# Shaping a minibinder for nitrogen regulatory protein P-II

P-II proteins help bacteria regulate nitrogen metabolism, and the target here was the one from Roseovarius. The site combined an exposed beta strand with a neighboring helix and nearby loops.

Target sequence: MQTHKAKRVEITIESVMQSRLTDALRDAGVTGYTILPVLGGSGRSGEWSRSGQVSRAGGMVQVTCIIRPDRLDALLDAAFQVVERHIGVVCVIDCDVLRAERF

Starting 67-residue minibinder: SKRKIWLIIFFLGKRYEFVFYTSGNSAIPSHTDDPDKDELSVHVQLADGSRFLLTLTKDKTTEEELN

Predicted complex (target, then binder):
Amino acid sequence: MQTHKAKRVEITIESVMQSRLTDALRDAGVTGYTILPVLGGSGRSGEWSRSGQVSRAGGMVQVTCIIRPDRLDALLDAAFQVVERHIGVVCVIDCDVLRAERF
Amino acid sequence: SKRKIWLIIFFLGKRYEFVFYTSGNSAIPSHTDDPDKDELSVHVQLADGSRFLLTLTKDKTTEEELN
Repeated sequence: MQTHKAKRVEITIESVMQSRLTDALRDAGVTGYTILPVLGGSGRSGEWSRSGQVSRAGGMVQVTCIIRPDRLDALLDAAFQVVERHIGVVCVIDCDVLRAERF
Repeated sequence: SKRKIWLIIFFLGKRYEFVFYTSGNSAIPSHTDDPDKDELSVHVQLADGSRFLLTLTKDKTTEEELN
């Protein structure tokens, strides 16, 4: 069975930036992505949750996609420009895919 | 048989990069920020059970493995 190298990219950003990020991904040639709401999290300073928010200004979303390795730098640059001074957390994982023509 | 996981954090108009090696295929970052201190804490749990705390401020970055 033939496999191809790819990058799985998980981008967690403030929800106000969601449409700008997905627009930038499409402009960079990324056609397949999934958008997931972030319901909450936990860290050193304590726990936080969207369900307890009066405003959605602190809300986060996660956008995930699988891309060809040669597109990673351009994707990261586009995401960085969109985020400006807000918070973004990006996890990049090497993976193998069966159908390279879809990426 | 360790897998490379690249974590990039955008904070205060900067790009911070960390590389983790793990026997698993996932890293689960979670974060909290303190706007009063321009400080971001990122907890990273790797699939092998390792946990790290990354603390980012304007002037410095620290990385601490948690037990």

All structures and binding effects described here came from computation, not experiment. Each round applied a few mutations to the current lead, the best design up to that point.

## Round 1: isoleucine 8 to arginine, lysine 14 to glutamate, histidine 31 to phenylalanine

The binder's Ile8, on its first strand, rested against the target's Leu76 and Val90. Lys14 grazed target Phe80, and His31 met target Ile87.

The mutations were predicted to impair binding severely, and no reliable complex emerged. Placing charged arginine among nonpolar side chains was a plausible cause.

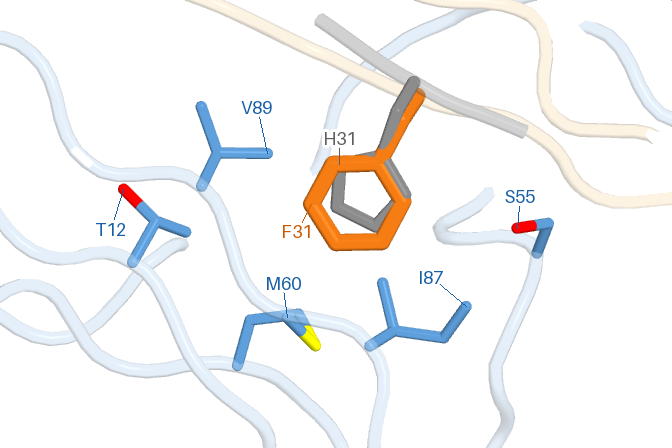
Histidine 31 (gray) to phenylalanine (orange), with target residues including Met60, Ile87 and Val89 in blue. Dashes in these pictures mark polar contacts in a single prediction; the text follows the consensus of the predictions, so the two can differ.

## Round 2: arginine 15 to isoleucine, asparagine 25 to glutamine, serine 30 to leucine

On the binder's second strand, Arg15 formed a salt bridge with target Asp77 and lay against target Phe80. Asn25 brushed target Ile93, while Ser30 hydrogen-bonded to the backbone of target Ser42.

The result was a predicted loss. The binder could not be placed with confidence, but neither isoleucine nor leucine could have supplied the old polar side-chain interactions.

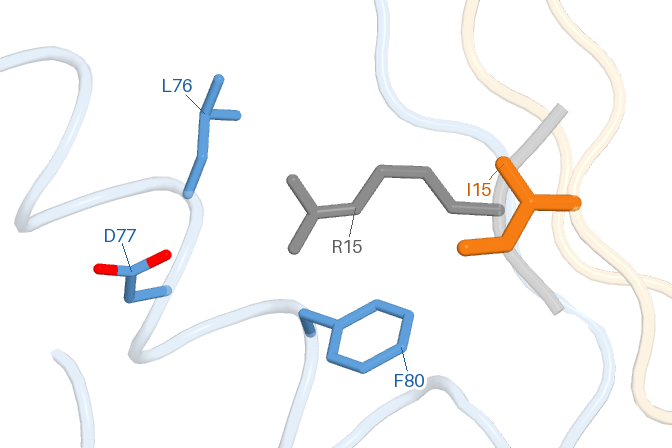
Arginine 15 to isoleucine, beside target Leu76, Asp77 and Phe80.

## Round 3: isoleucine 9 to valine, histidine 31 to leucine

The binder's Ile9 only skimmed target Gly88, and His31, on the third strand, leaned on target Ile87.

This pair was expected to enhance affinity, and the design became the current lead. Both new side chains settled against target Val89, as did binder Leu7, although binder Thr32 lost its contact. A nonpolar cluster around Val89 probably accounted for the gain.

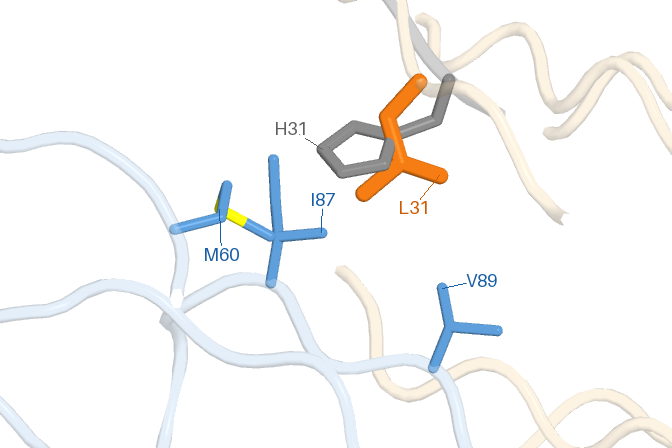
Histidine 31 to leucine, near target Met60, Ile87 and Val89.

## Round 4: isoleucine 8 to phenylalanine, arginine 15 to glutamate, asparagine 25 to histidine

In the current lead, Ile8 touched target Leu76 and Val90, Arg15 paired with target Asp77, and the loop residue Asn25 made a backbone hydrogen bond to target Arg8.

The variant was predicted to bind far more weakly. Phe8 traded target Leu76 for Phe80, and His25 found a hydrogen bond to target Glu10. The salt bridge vanished, however, and putting an acid near Asp77 may have added repulsion.

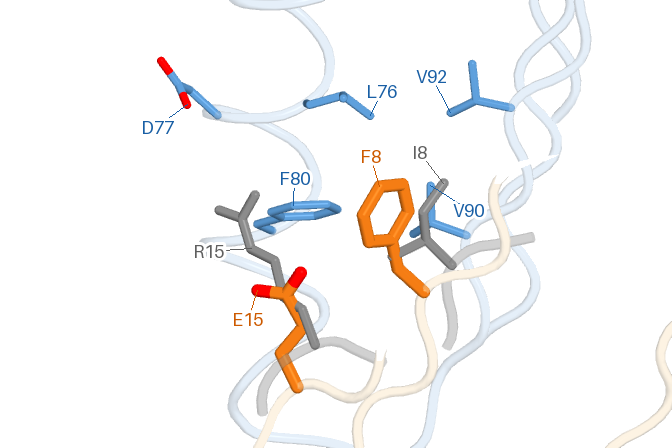
Isoleucine 8 to phenylalanine and arginine 15 to glutamate, with target Leu76, Asp77, Phe80 and Val90.

## Round 5: phenylalanine 10 to tyrosine, leucine 12 to glutamine

The binder's Phe10 sat in a pocket formed by target Ala79, Phe80, Val83, Gly88 and Val90. Leu12 made a backbone hydrogen bond to target Arg85.

A large predicted loss followed, with no trustworthy structure. Tyrosine's hydroxyl may have been hard to accommodate in such a greasy pocket.

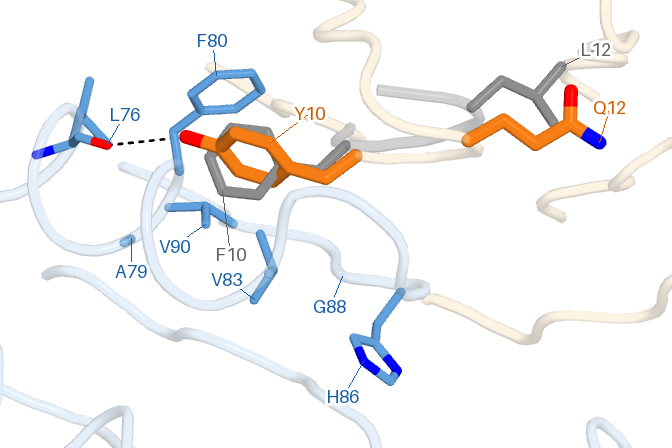
Phenylalanine 10 to tyrosine and leucine 12 to glutamine, with target Phe80, Val83 and His86.

## Round 6: phenylalanine 10 to glutamate, arginine 15 to lysine

Binder Phe10 occupied that pocket, while Arg15 reached target Asp77 and Phe80.

Replacing both was expected to reduce affinity sharply, and the binding geometry became uncertain. Lysine preserved the positive charge, so the cost of burying glutamate was the likelier explanation.

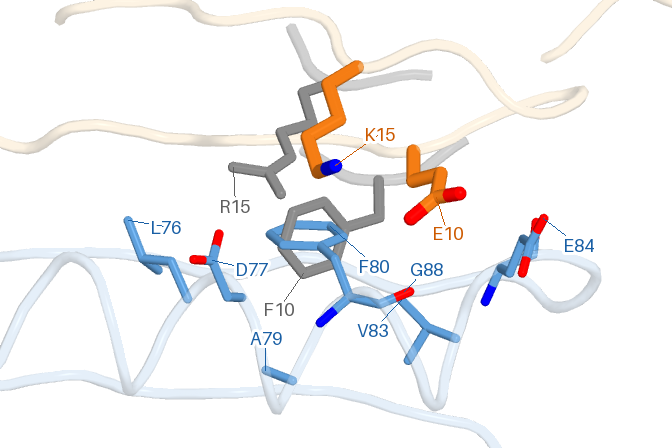
Phenylalanine 10 to glutamate and arginine 15 to lysine, with target Asp77, Phe80 and Val83.

## Round 7: tryptophan 6 to leucine, isoleucine 8 to valine, aspartate 33 to histidine

The binder's Trp6 and Ile8 touched target Leu72 and Leu76, respectively, while their backbones paired with target Val92 and Val90. Asp33 lay against target Ile87.

These mutations were predicted to improve binding and were carried forward. The backbone bonds survived, Leu6 rested on target Val92, Val8 kept Leu76, and His33 kept Ile87. Smaller side chains may have let the strands fit more comfortably, and losing a charge beside Ile87 could also have helped.

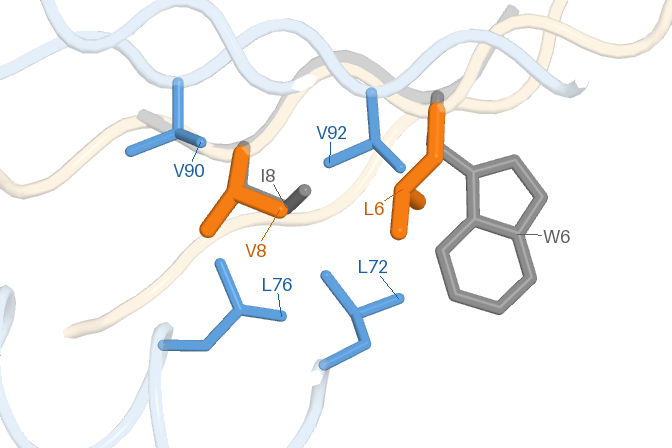
Isoleucine 8 to valine and tryptophan 6 to leucine, with target Leu72, Leu76, Val90 and Val92.

## Round 8: leucine 7 to valine, alanine 27 to valine, serine 41 to lysine

Binder Leu7 contacted target Val89 and Cys91. Ala27 scarcely reached target Glu10 and Cys91, and Ser41 had no consistent partner.

A predicted gain made this the current lead. Val7 touched the target only lightly, but Val27 covered target Cys91 and Ile93, and binder Pro29 joined it at Cys91. The added packing from the third strand probably outweighed what position 7 gave up.

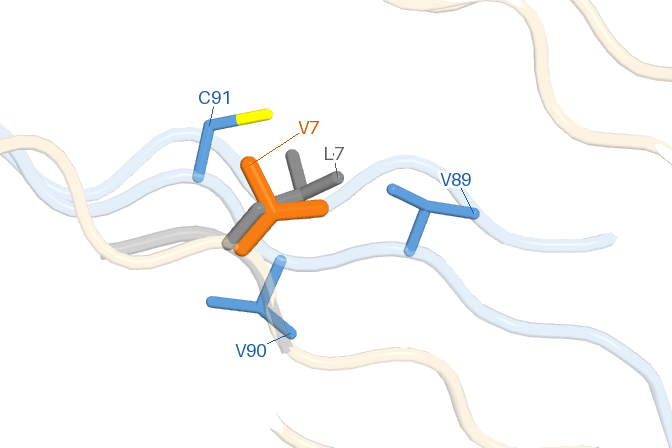
Leucine 7 to valine, alongside target Val89, Val90 and Cys91.

## Round 9: valine 9 to aspartate, valine 42 to methionine

These binder valines, on the first and fourth strands, both pressed against target Val89.

The pair was predicted to diminish binding greatly, and no dependable complex was obtained. A charge inside the nonpolar cluster was a likely problem, though the longer methionine might also have crowded it.

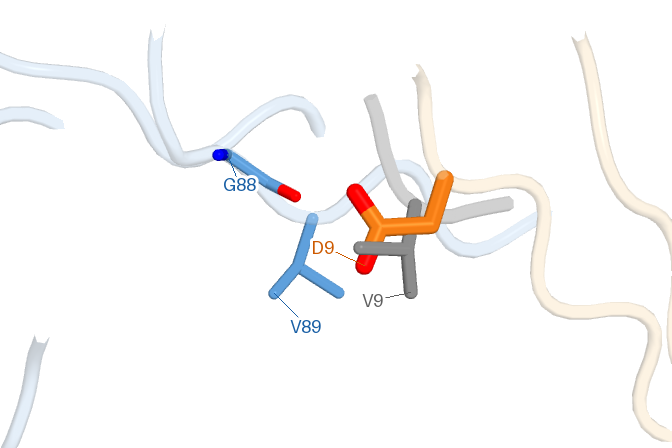
Valine 9 to aspartate, next to target Gly88 and Val89.

## Round 10: leucine 31 to phenylalanine, lysine 41 to aspartate, arginine 51 to lysine

The binder's Leu31 rested on target Val89, whereas Lys41 and Arg51 made no lasting contact.

Predicted affinity fell steeply. Yet Phe31 reached target Met60, Ile87 and Val89, and Asp41 formed a salt bridge with target Arg44. Binder Arg3 and Asn25 lost interactions elsewhere, but the contacts did not clearly explain so large a drop.

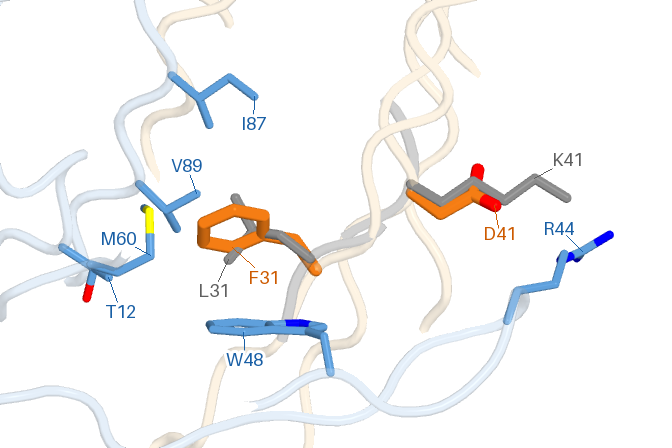
Leucine 31 to phenylalanine and lysine 41 to aspartate, with target Arg44, Trp48, Met60 and Val89.

## Round 11: arginine 3 to glutamate, arginine 15 to glutamate, valine 27 to leucine

Binder Arg3 hydrogen-bonded to the backbone of target Asp94, Arg15 paired with target Asp77, and Val27 covered target Cys91 and Ile93.

This design was predicted to bind much more weakly. Both polar interactions disappeared, and Leu27 retained only Cys91. Two new acids facing target aspartates suggested a charge mismatch.

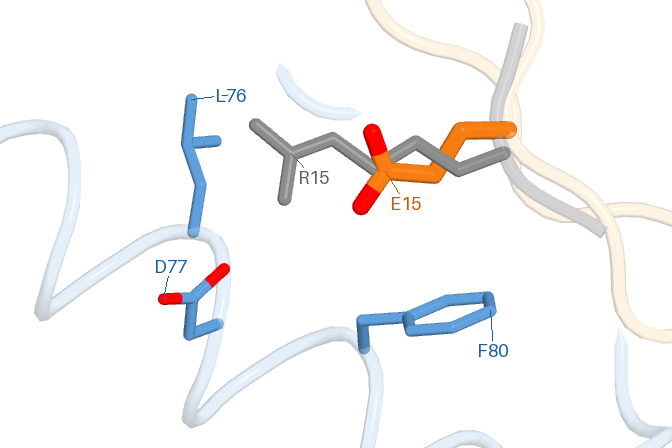
Arginine 15 to glutamate, near target Leu76, Asp77 and Phe80.

## Round 12: lysine 4 to arginine, phenylalanine 11 to tyrosine, serine 30 to glutamate

The binder's Lys4 brushed target Val92 through Asp94, Phe11 leaned on target Ile87, and Ser30 no longer had a steady partner.

Predicted binding was essentially unchanged, so the current lead stayed. Tyr11 kept Ile87, and Glu30 met target Trp48. Arg4 gained a backbone bond to target Asp94 but approached the target's positive Lys7, effects that may have cancelled out.

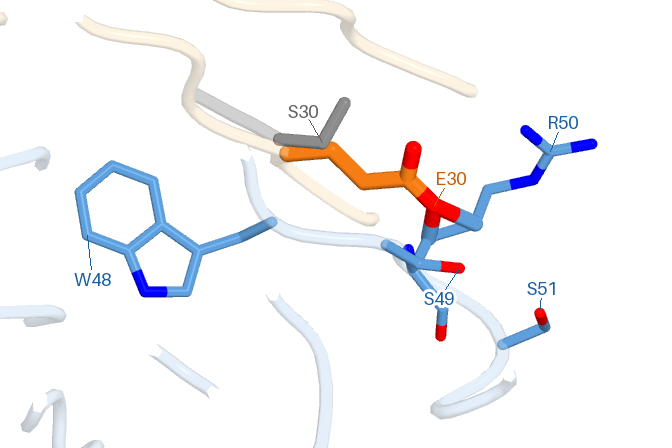
Serine 30 to glutamate, beside target Trp48 through Ser51.

## Round 13: leucine 6 to phenylalanine, phenylalanine 10 to isoleucine, asparagine 25 to glutamine

Binder Leu6 lay on target Val92, Phe10 filled its pocket, and Asn25 bonded to target Arg8.

The combination was expected to reduce affinity substantially. Phe6 kept Val92, but Ile10 fell short of target Ala79 and Val90, Gln25 lost the hydrogen bond, and binder Val8 left target Leu76. An underfilled pocket probably contributed.

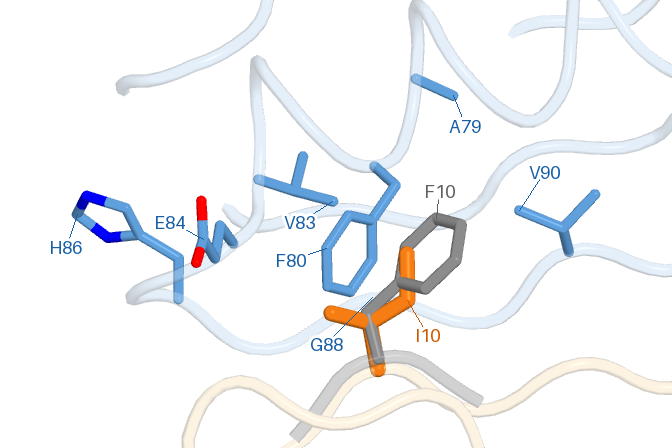
Phenylalanine 10 to isoleucine, among target Ala79, Phe80, Val83 and Val90.

## Round 14: leucine 6 to tyrosine, phenylalanine 10 to leucine, lysine 14 to tyrosine

The binder's Leu6 and Phe10 held target Val92 and the pocket, while Lys14 skimmed target Phe80.

The predicted loss was large, and no convincing arrangement emerged. Leucine, like isoleucine, may have been a poor substitute for the broad, flat ring, although either tyrosine could have shared the blame.

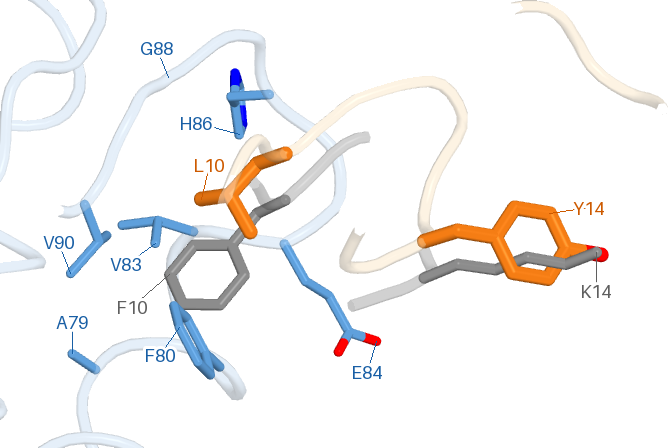
Phenylalanine 10 to leucine and lysine 14 to tyrosine, with target Phe80, Val83 and Glu84.

## Round 15: valine 8 to phenylalanine, arginine 15 to histidine, valine 27 to serine

Binder Val8 touched target Leu76, Arg15 engaged target Leu76, Asp77 and Phe80, and Val27 sat on target Cys91 and Ile93.

Together, the mutations were predicted to impair binding badly. The binder shifted, with Phe8 against target Phe80 and Val90, His15 keeping only Phe80, and Ser27 out of steady contact. Losing both the salt bridge and the packing at position 27 was probably costly.

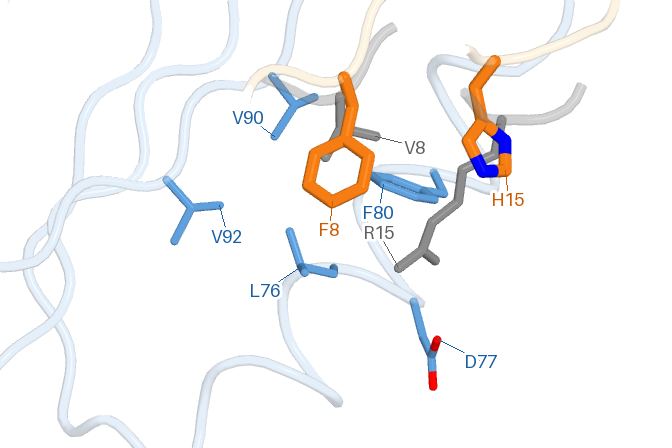
Valine 8 to phenylalanine and arginine 15 to histidine, with target Leu76, Asp77, Phe80 and Val90.

## Round 16: leucine 31 to glutamate, threonine 32 to arginine, proline 35 to tryptophan

The binder's Leu31 contacted target Val89, Thr32 had no stable partner, and the loop residue Pro35 grazed target Arg56.

Much weaker binding was predicted. The binder moved, neither new charged residue held the target, and Trp35 only brushed target Ile87. Glutamate likely disrupted the nonpolar cluster around Val89.

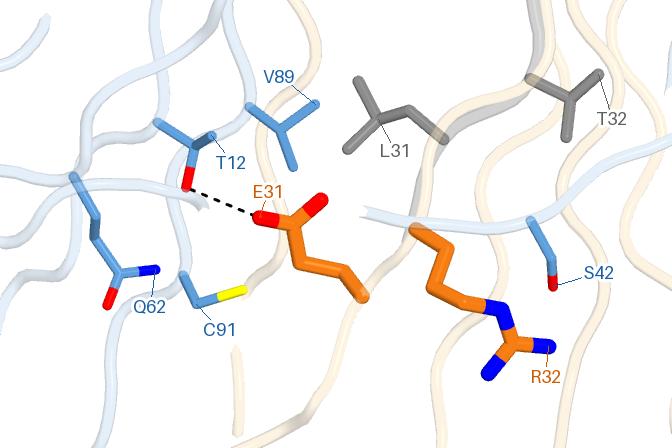
Leucine 31 to glutamate and threonine 32 to arginine, with the old binder overlaid on the new pose near target Thr12, Ser42 and Val89.

## Round 17: glycine 13 to histidine, histidine 33 to arginine

In a binder loop, Gly13 lightly touched target Phe80, Glu84 and Arg85. His33 rested on target Ile87.

The pair was predicted to diminish binding. His13 gained a hydrogen bond to Arg85, but Arg33 largely withdrew from Ile87, and binder Asn25 lost its bond to target Arg8. Those losses may have outweighed the new contact.

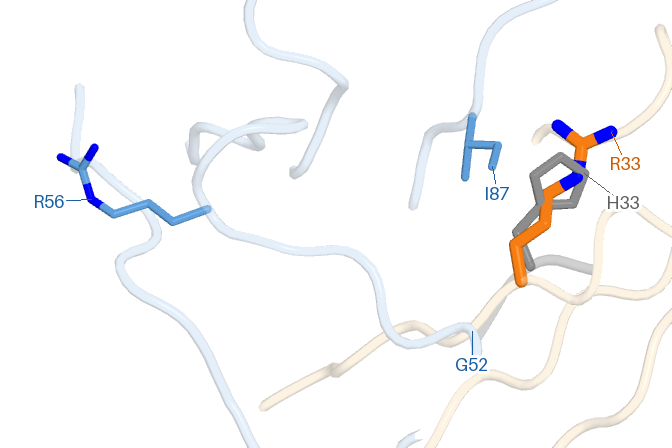
Histidine 33 to arginine, near target Gly52, Arg56 and Ile87.

## Round 18: proline 35 to aspartate, leucine 40 to phenylalanine

Binder Pro35 just reached target Arg56, and Leu40, on the fourth strand, lay against target Ile87.

The outcome was a large predicted loss, even though Asp35 formed a salt bridge with Arg56 and Phe40 added target Val89. Binder Asn25 lost its hydrogen bond and Val27 left target Cys91, hinting at a poorer overall fit without fully explaining the result.

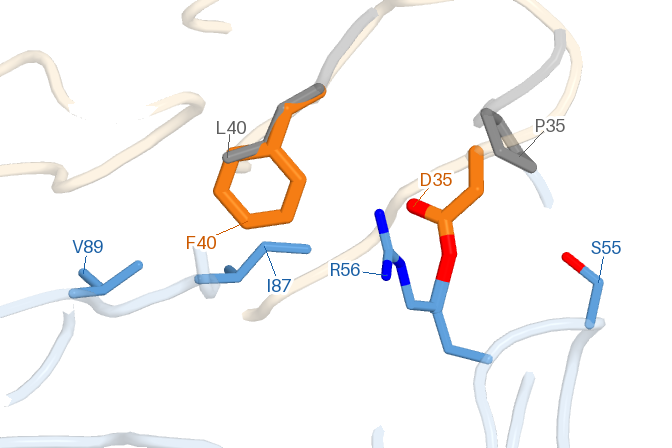
Proline 35 to aspartate and leucine 40 to phenylalanine, with target Arg56, Ile87 and Val89.

## The final design

The best design came from round 8 and carried the mutations of rounds 3, 7 and 8. It was predicted to bind far more tightly than the starting design, with a confidently modelled interface.

Final sequence: SKRKILVVVFFLGKRYEFVFYTSGNSVIPSLTHDPDKDELKVHVQLADGSRFLLTLTKDKTTEEELN

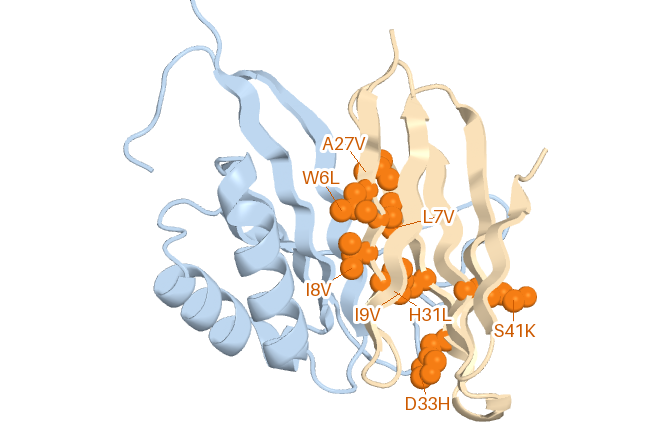
The final complex, with the target in pale blue, the binder in pale orange and side chains that differ from the start as orange spheres.

## What this target wants from a binder

The predictions favored a binder strand whose positions 6, 8 and 10 paired backbone to backbone with target Val92, Val90 and Gly88. Leucine suited position 6 and valine position 8, with phenylalanine at 10 filling the pocket and arginine at 15 pairing with target Asp77. Every design that replaced Phe10 or Arg15 lost predicted affinity, although no mutation was tested alone.

They also favored compact nonpolar side chains over the target's strand: binder Val9, Pro29, Leu31 and Val42 around target Val89, and binder Val27 on target Cys91 and Ile93. The binder's Phe11, His33 and Leu40 covered target Ile87.

The predictions argued against charges at binder positions 8, 9, 10 and 31, acids facing target Asp77 or Asp94, and bulky phenylalanine at binder positions 8, 31 or 40. New salt bridges at the rim were no guarantee of a predicted gain, since the designs that added them gave up established contacts elsewhere.